# Shaping a helical minibinder against a DUF3168 protein

The target was a DUF3168 domain-containing protein from Eubacteriales, possibly represented here by a single domain.

Target sequence: MIDIIPTIADMLADIGTVELQFPDTTADFPVITLSEIANQSDTVLHGAERLSVITVQIDVWDKADTPAVVAEMSARISAVMVSKGFRRIFGQMMPDGELQRKCMRFSAKIDELNHRVYSP

The binder was an 84-residue miniprotein that began as: NNPFAGLKSPSEGYAYFESFTNQLIERARRRLGEAGSGISAAELSPAEKRRLLAALTPEEREQRQRERQQIGEHFNARDEALLQ

Here is the predicted structure of the unmutated complex.
Amino acid sequence: MIDIIPTIADMLADIGTVELQFPDTTADFPVITLSEIANQSDTVLHGAERLSVITVQIDVWDKADTPAVVAEMSARISAVMVSKGFRRIFGQMMPDGELQRKCMRFSAKIDELNHRVYSP
Amino acid sequence: NNPFAGLKSPSEGYAYFESFTNQLIERARRRLGEAGSGISAAELSPAEKRRLLAALTPEEREQRQRERQQIGEHFNARDEALLQ
């Protein structure tokens, strides 16, 4: 099974700081958090798993009065993810008091043998 | 028994994680002989907190990392319900 999380973190590194799961208390906002939500077998060849469908959640967080930074960063993130073969399956602004948040989910098919990413 | 069930939103989760982290920082301050300043961990600057987080024991680091992961998983499960 391929762990795609480090690869995605590298893909997003130029946009902002990428952290895992949830914002650290010492994070300099804005911050990107990245989680694997699901990893499901899609295609089985020769009695073994060949393709997996993975779903990752990417949130952008900011401590600000407006969602402007979160909106801009999420658009850049979505463009990168789509350019690399992911499809965005969910996106919603979820503001929470002084904590601005955009929650996104992306899905892709991963070739476990050749380590390739395909659009689902 | 979900210890995060009372957290109504991610900002409450962030505040909870901040309180948890500040308890570990107070332990580090005591080990370094810095606890007598009259300033609580909550009043420290982010830079001072980063320095003290570097002084956590490996066990304390793992405990903190696990707590952070569990809070994130709690809210990810809630976010999944919004997809319905």
């Amino acid at each position: 099974m391929i762990d795609i999380i480090p690869t995605i973190a590298d893909m997003l590194a130029d946009i902002g700081t990428v952290e895992l799961q949830f914002p650290d208390t010492t994070a300099d906002f804005p911050v990107i958090t990245l989680s694997e939500i699901a990893n499901q077998s899609d295609t089985v060849l020769h009695g073994a798993e060949r393709l997996s469908v993975i779903t990752v959640q990417i949130d952008v967080w900011d401590k600000a009065d407006t969602p402007a930074v979160v909106a801009e960063m999420s658009a850049r993130i979505s463009a990168v993810m789509v350019s690399k073969g992911f499809r965005r399956i969910f996106g919603q602004m979820m503001p929470d008091g002084e904590l601005q948040r955009k929650c996104m989910r992306f899905s892709a098919k991963i070739d476990e043998l050749n380590h390739r990413v395909y659009s689902p | 028994n979900n210890p995060f069930a009372g957290l109504k939103s991610p900002s409450e989760g962030y505040a909870y994680f901040e309180s948890f982290t500040n308890q570990l920082i107070e332990r580090a301050r005591r080990r370094l002989g810095e606890a007598g300043s009259g300033i609580s961990a909550a009043e420290l600057s982010p830079a001072e907190k980063r320095r003290l987080l570097a002084a956590l024991t490996p066990e304390e680091r793992e405990q903190r990392q696990r707590e952070r992961q569990q809070i994130g998983e709690h809210f990810n499960a809630r976010d999944e319900a919004l997809l319905q």

The target's site combined loops and strands. A loop from Q21 to F29 offered aromatic rings, threonines and acidic side chains. The strands contributed S35, Q57, D59, W61, R101 and R105, among others, and another loop carried M94, D96 and L99.

All structures and effects on binding were computed, and none was tested by experiment. Each step made one or two replacements in the running best, initially the starting design, and was judged against it.

## The loops around D96 and T25

The first step, S11D in binder helix 1, came out behind in the prediction. The serine had rested against target D96 and hydrogen-bonded to it through its own backbone. The variant could not be placed reliably on the target, so its contacts were unknown, but repulsion between neighboring aspartates was a plausible cause. Serine stayed.

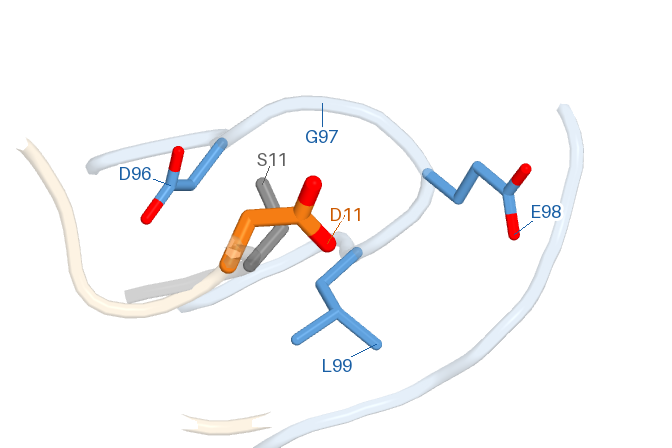
Binder replacement S11D, with the old side chain in gray, the new one in orange, and target D96, G97, E98 and L99 in blue. Each close-up shows one of several predicted models, with close polar atoms joined by dashes; the text goes by what most predictions agree on, which may be fewer bonds.

With F17G and E18P together in helix 1, the design was expected to be a much weaker binder. Both original residues had lain against target T25, and no trustworthy bound arrangement emerged without them. Glycine loosens a helix and proline interrupts its backbone hydrogen bonding, so the helix itself may have suffered. Neither replacement was kept.

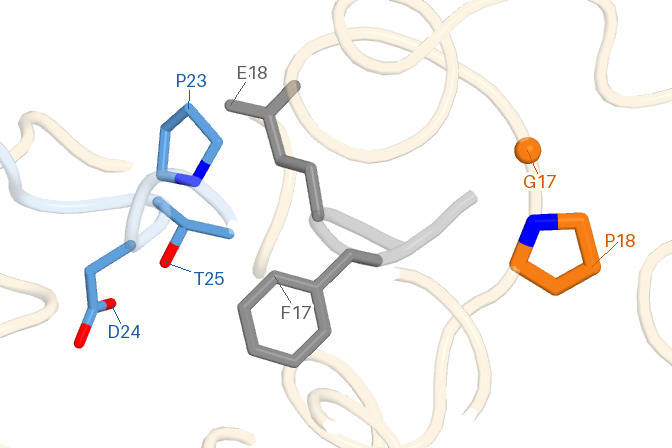
F17G and E18P near target P23, D24 and T25, with the variant overlaid on the earlier design's pose.

P46K, in helix 2, came out far ahead in the prediction. The proline had made no lasting contact, whereas the lysine lay against target T26 and hydrogen-bonded to the backbone of A27. Binder K49 and L53 also settled onto T26, although binder Y14 and R64 lost hydrogen bonds to target T25. A long side chain ending in a hydrogen-bond donor probably helped helix 2 engage this loop. The variant became the running best.

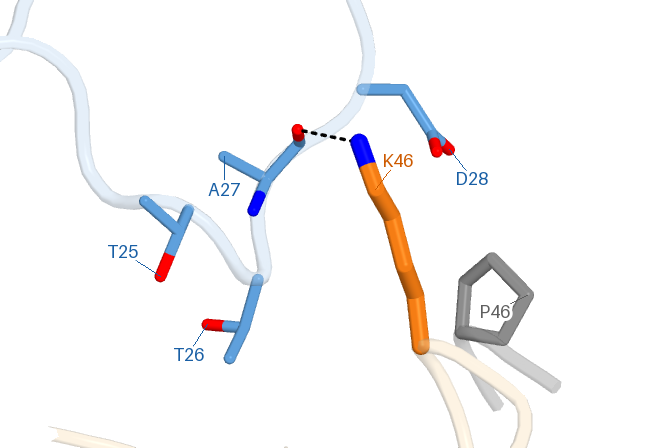
P46K beside target T25, T26, A27 and D28.

## Around F22 and the neighboring strands

The next step paired G13L in helix 1 with Q69R in helix 3, and the result was expected to be a stronger binder. Glycine had only grazed target F22, while leucine packed against it. The arginine held no steady contact where glutamine had touched target Q21, and elsewhere binder R50 gained a salt bridge to target D28. Covering the aromatic ring with a nonpolar side chain was a plausible benefit, but neither replacement was tested alone. Both were carried forward.

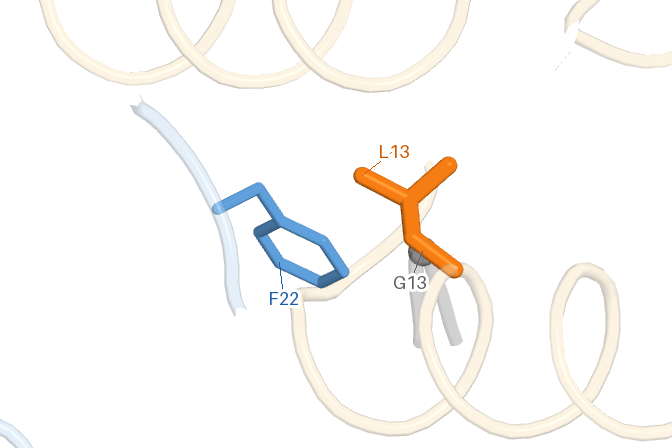
G13L next to target F22.

Y14F in helix 1, combined with D79L in helix 3, fell far behind in the prediction. Phenylalanine preserved the tyrosine's packing with target F22, P23, T25 and F29. Leucine reached target M94 and R105 and removed a negative charge near D59, but gave up the aspartate's hydrogen bond to Q57 and salt bridge to R101. Those polar losses may have mattered, although a cost from removing the tyrosine hydroxyl could not be excluded. The pair was discarded.

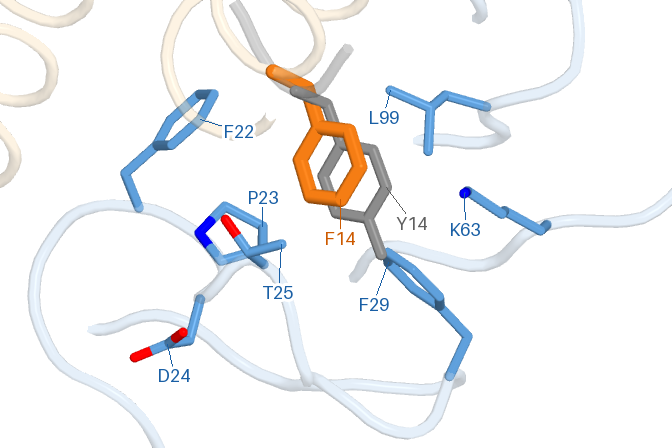
Y14F among target F22, P23, T25 and F29.

E18D in helix 1 and N76L in helix 3 together came out ahead in the prediction. The shorter acid at position 18 still rested on target T25. At position 76, asparagine had scarcely reached target Q21 and S35, and leucine fitted against both. Even polar residues offer carbon surfaces for packing, which may explain the gain, though the two effects were not separated. Both replacements entered the running best.

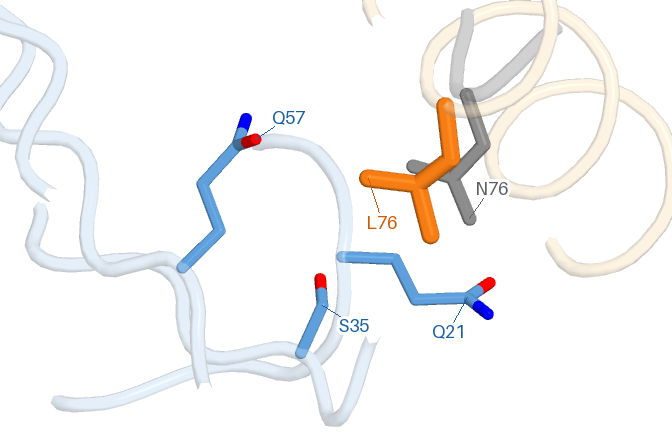
N76L with target Q21, S35 and Q57.

After D18S and T21Q, both in helix 1, the design was expected to be a weaker binder. Serine largely withdrew from target T25, while the binder's new glutamine hydrogen-bonded to that threonine. Binder K49 and L53 also lost their hold on target T26. The added bond apparently did not repay the lost packing, and the running best stood.

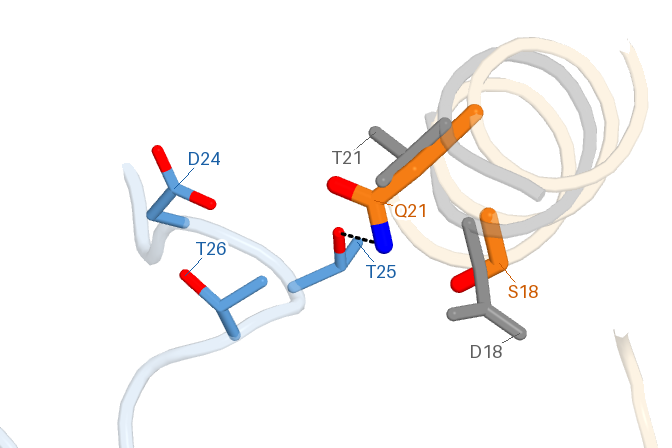
Binder replacements T21Q and D18S beside target D24, T25 and T26.

## The aromatic surface of F22, F29 and W61

F75I, in helix 3, put the design behind in the prediction. Phenylalanine had spanned target F22, W61 and R101, whereas isoleucine reached only F22, and binder L13 lost its contact with that ring. A flat aromatic side chain suits both other rings and the face of an arginine, and a short, branched one was probably a poor substitute. It was not adopted.

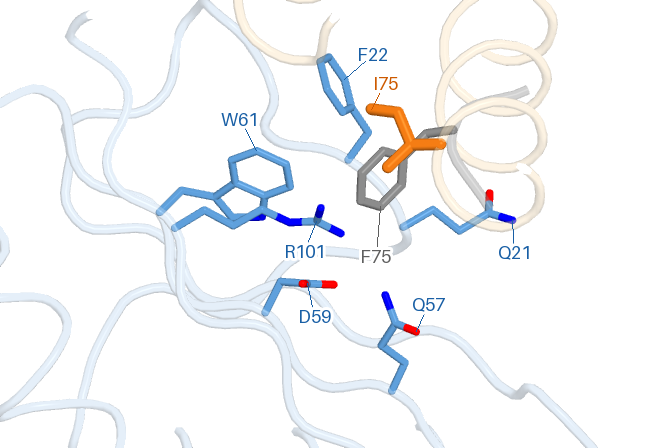
F75I facing target F22, W61 and R101.

F75Y was also expected to give a weaker binder. Tyrosine retained the packing with target F22, W61 and R101 and added hydrogen bonds to D59 and R101, so the contacts alone did not explain the result. One possibility was that stripping water from the hydroxyl and its charged partners cost more than the new bonds returned. Phenylalanine remained.

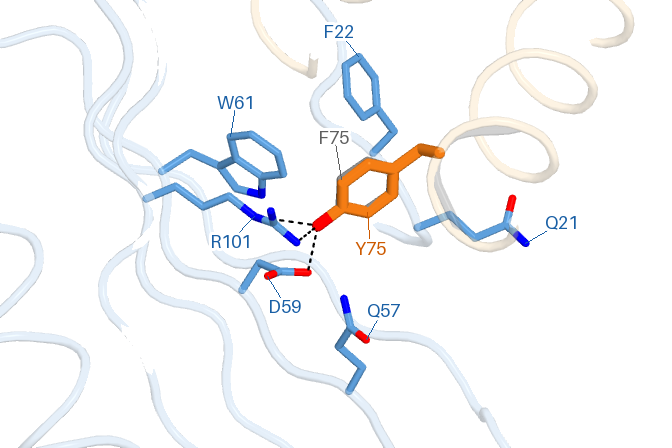
F75Y with target F22, D59, W61 and R101.

Back in helix 1, Y14H came out behind in the prediction. Tyrosine had touched target F22, P23, T25, F29 and L99, bridging both loops. Histidine kept F22 and P23 and hydrogen-bonded to the backbone of target D24, while binder K49 and L53 slipped off target T26. The smaller, more polar ring seemed unable to fill the same space, and it was set aside.

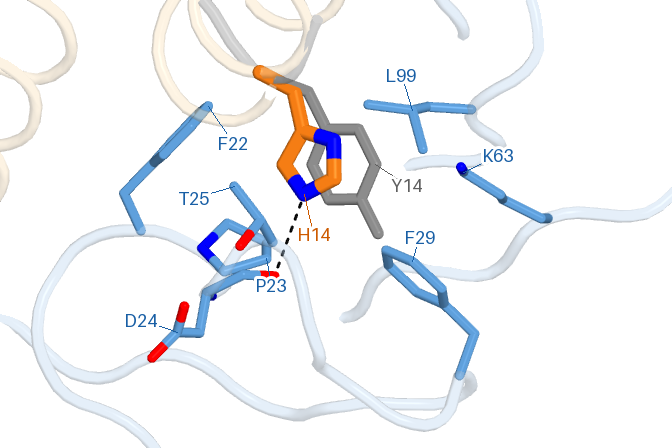
Y14H amid target F22, P23, D24, F29 and L99.

A step combining P10F in helix 1 with G72N in helix 3 was expected to yield a weaker binder. Proline had sat against target W61 and D96; phenylalanine packed with F22, P23, W61 and L99. Asparagine met target Q21 and F22, which glycine had only brushed. However, binder S9 lost its hydrogen bond to target D96, and binder Y14 lost target P23 and L99. The added bulk may have displaced useful contacts, and neither replacement was retained.

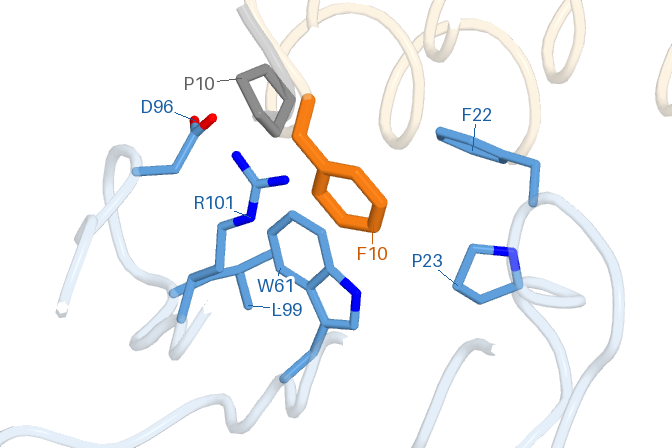
P10F near target F22, P23, W61, D96 and L99.

The prediction placed Y14L behind the running best. Leucine still touched target F22 and T25 but missed P23, F29 and L99. Taken with the histidine result, this suggested that nonpolar character alone was insufficient and that the reach of a large ring mattered. Tyrosine was kept.

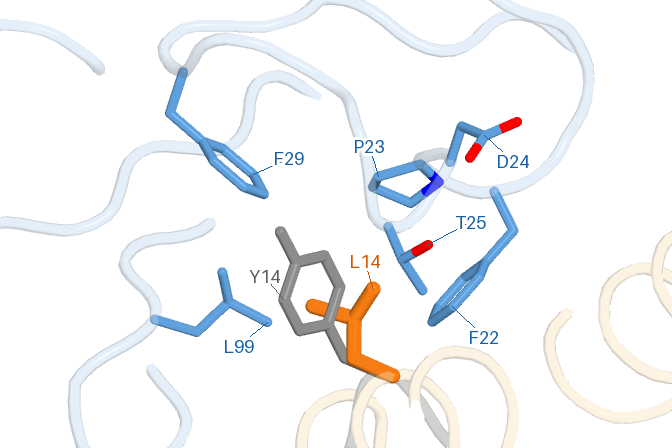
Y14L with target F22, P23, T25, F29 and L99.

## The acidic patch at E19 and D24

R68Q and F75E, made together in helix 3, came out behind in the prediction. Arginine had formed salt bridges with target E19 and D24 and hydrogen bonds to the backbone of L20 and F22; glutamine kept only the link to F22. Glutamate at position 75 exchanged the ring's packing for a salt bridge with target R101. Either loss could have been responsible, and the pair was dropped.

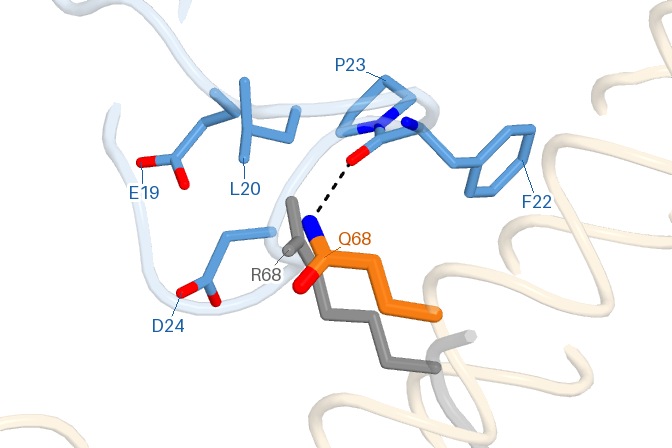
R68Q beside target E19, L20, F22 and D24.

R68S alone came out about level in the prediction, leaving the running best unchanged. Serine maintained none of the arginine's contacts, so that extensive polar network seemed to bring little net benefit, perhaps because water competes well for such groups. By inference, F75E was the likelier source of the previous setback, although serine and glutamine need not behave alike.

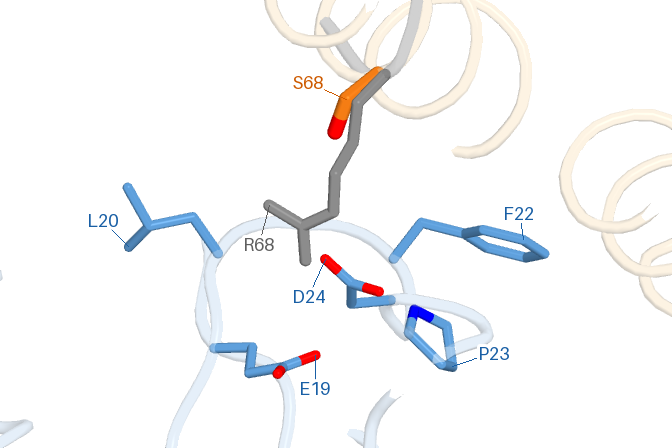
R68S near target E19, L20, F22 and D24.

## The W61 surface and the adjoining loop

With K49T in helix 2 and F75L in helix 3, the design was expected to be a far weaker binder. Threonine still touched target T26, and leucine still met target F22, W61 and R101. Among other shifts, binder Y14 lost target L99, and binder K46 traded its hydrogen bond to the target T25 backbone for a salt bridge with D28. These changes did not readily explain so large a drop. Both replacements were rejected.

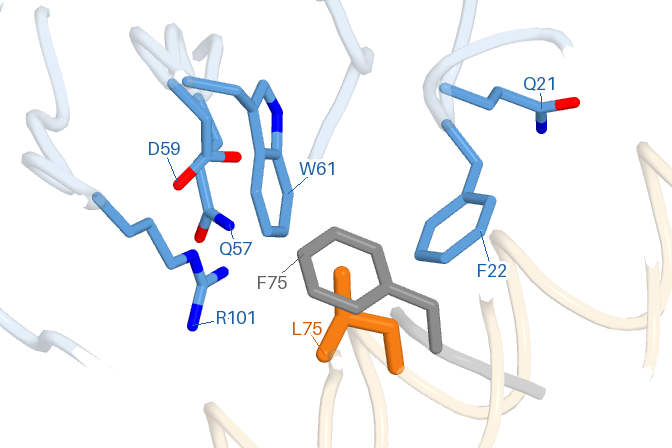
F75L, from the paired replacement, with target F22, W61 and R101.

On its own, F75L came out behind in the prediction, though less severely, implying that K49T had added to the cost of the pair. Leucine again had the same partners as phenylalanine, while binder F17 lost target D24 and binder L76 lost target Q21. Touching the same residues probably did not reproduce the fit of a flat ring. The running best kept F75.

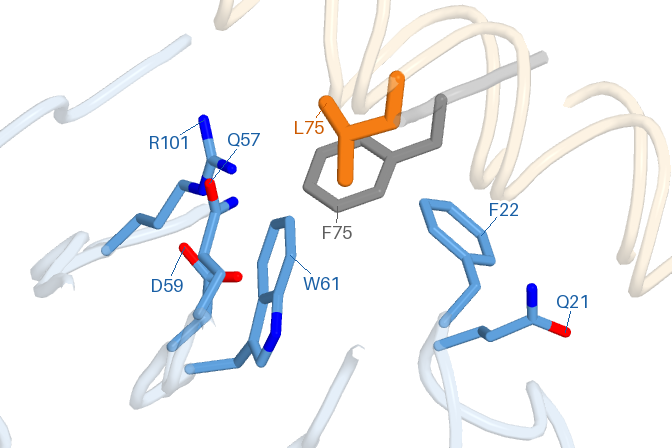
F75L alone, beside target Q21, F22, W61 and R101.

Y14D, in helix 1, was expected to make a much weaker binder. Aspartate only skimmed target P23, D24 and T25, abandoning the tyrosine's broad packing, and binder R50 no longer packed against target T26. Losing the ring while bringing a negative charge near target D24 probably explained why it fared worse than histidine or leucine. It was not carried forward.

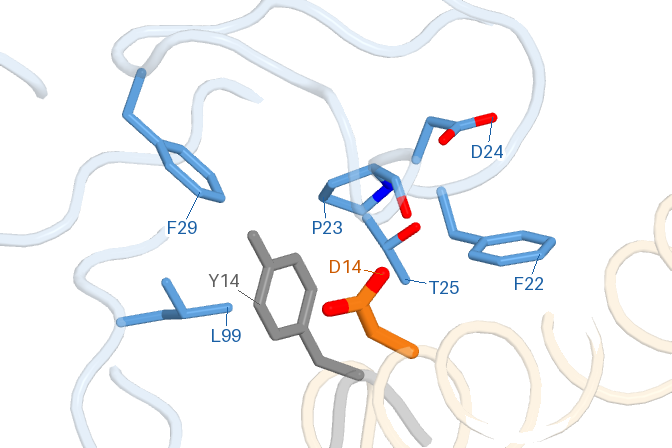
Y14D among target F22, P23, D24, T25 and F29.

## The interface as a whole

The overall best design carried G13L, E18D, P46K, Q69R and N76L. Its interface was modeled with confidence, and it came out far ahead of the starting design in the prediction.

Final sequence: NNPFAGLKSPSELYAYFDSFTNQLIERARRRLGEAGSGISAAELSKAEKRRLLAALTPEEREQRQRERRQIGEHFLARDEALLQ

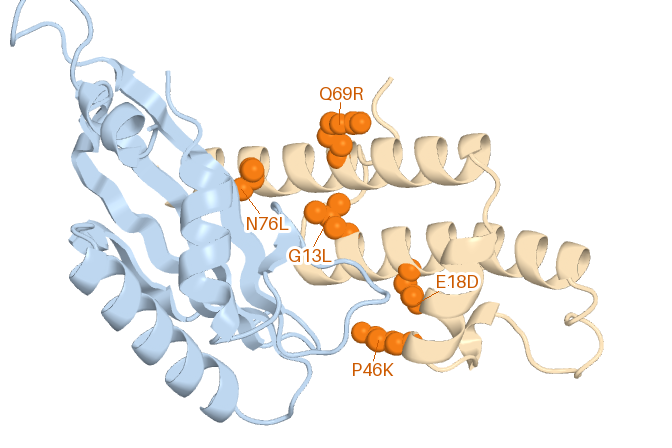
The final complex, with the target in pale blue, the binder in pale orange, and side chains that differ from the start as orange spheres.

The predictions favored large aromatic side chains around target F22: tyrosine at binder position 14, reaching across to target F29 and L99, and phenylalanine at 75, against target W61 and R101. Lysine at binder position 46 gave the clearest individual gain, engaging the backbone of the target's T25 to A27 stretch while binder K49, R50 and L53 gathered around T26. Leucines at binder positions 13 and 76 added packing, and aspartate at 79 complemented target Q57 and R101, though the evidence for each came from paired replacements.

The predictions disfavored smaller side chains at binder positions 14 and 75, an added hydroxyl at 75, an acid at 11 beside target D96, helix-breaking residues at 17 and 18 together, and combined extra bulk at 10 and 72. The salt bridges of binder R68 appeared dispensable. Overall, they favored intact helices, well-fitted rings and a close hold on the loop around target T26 over simply adding polar contacts.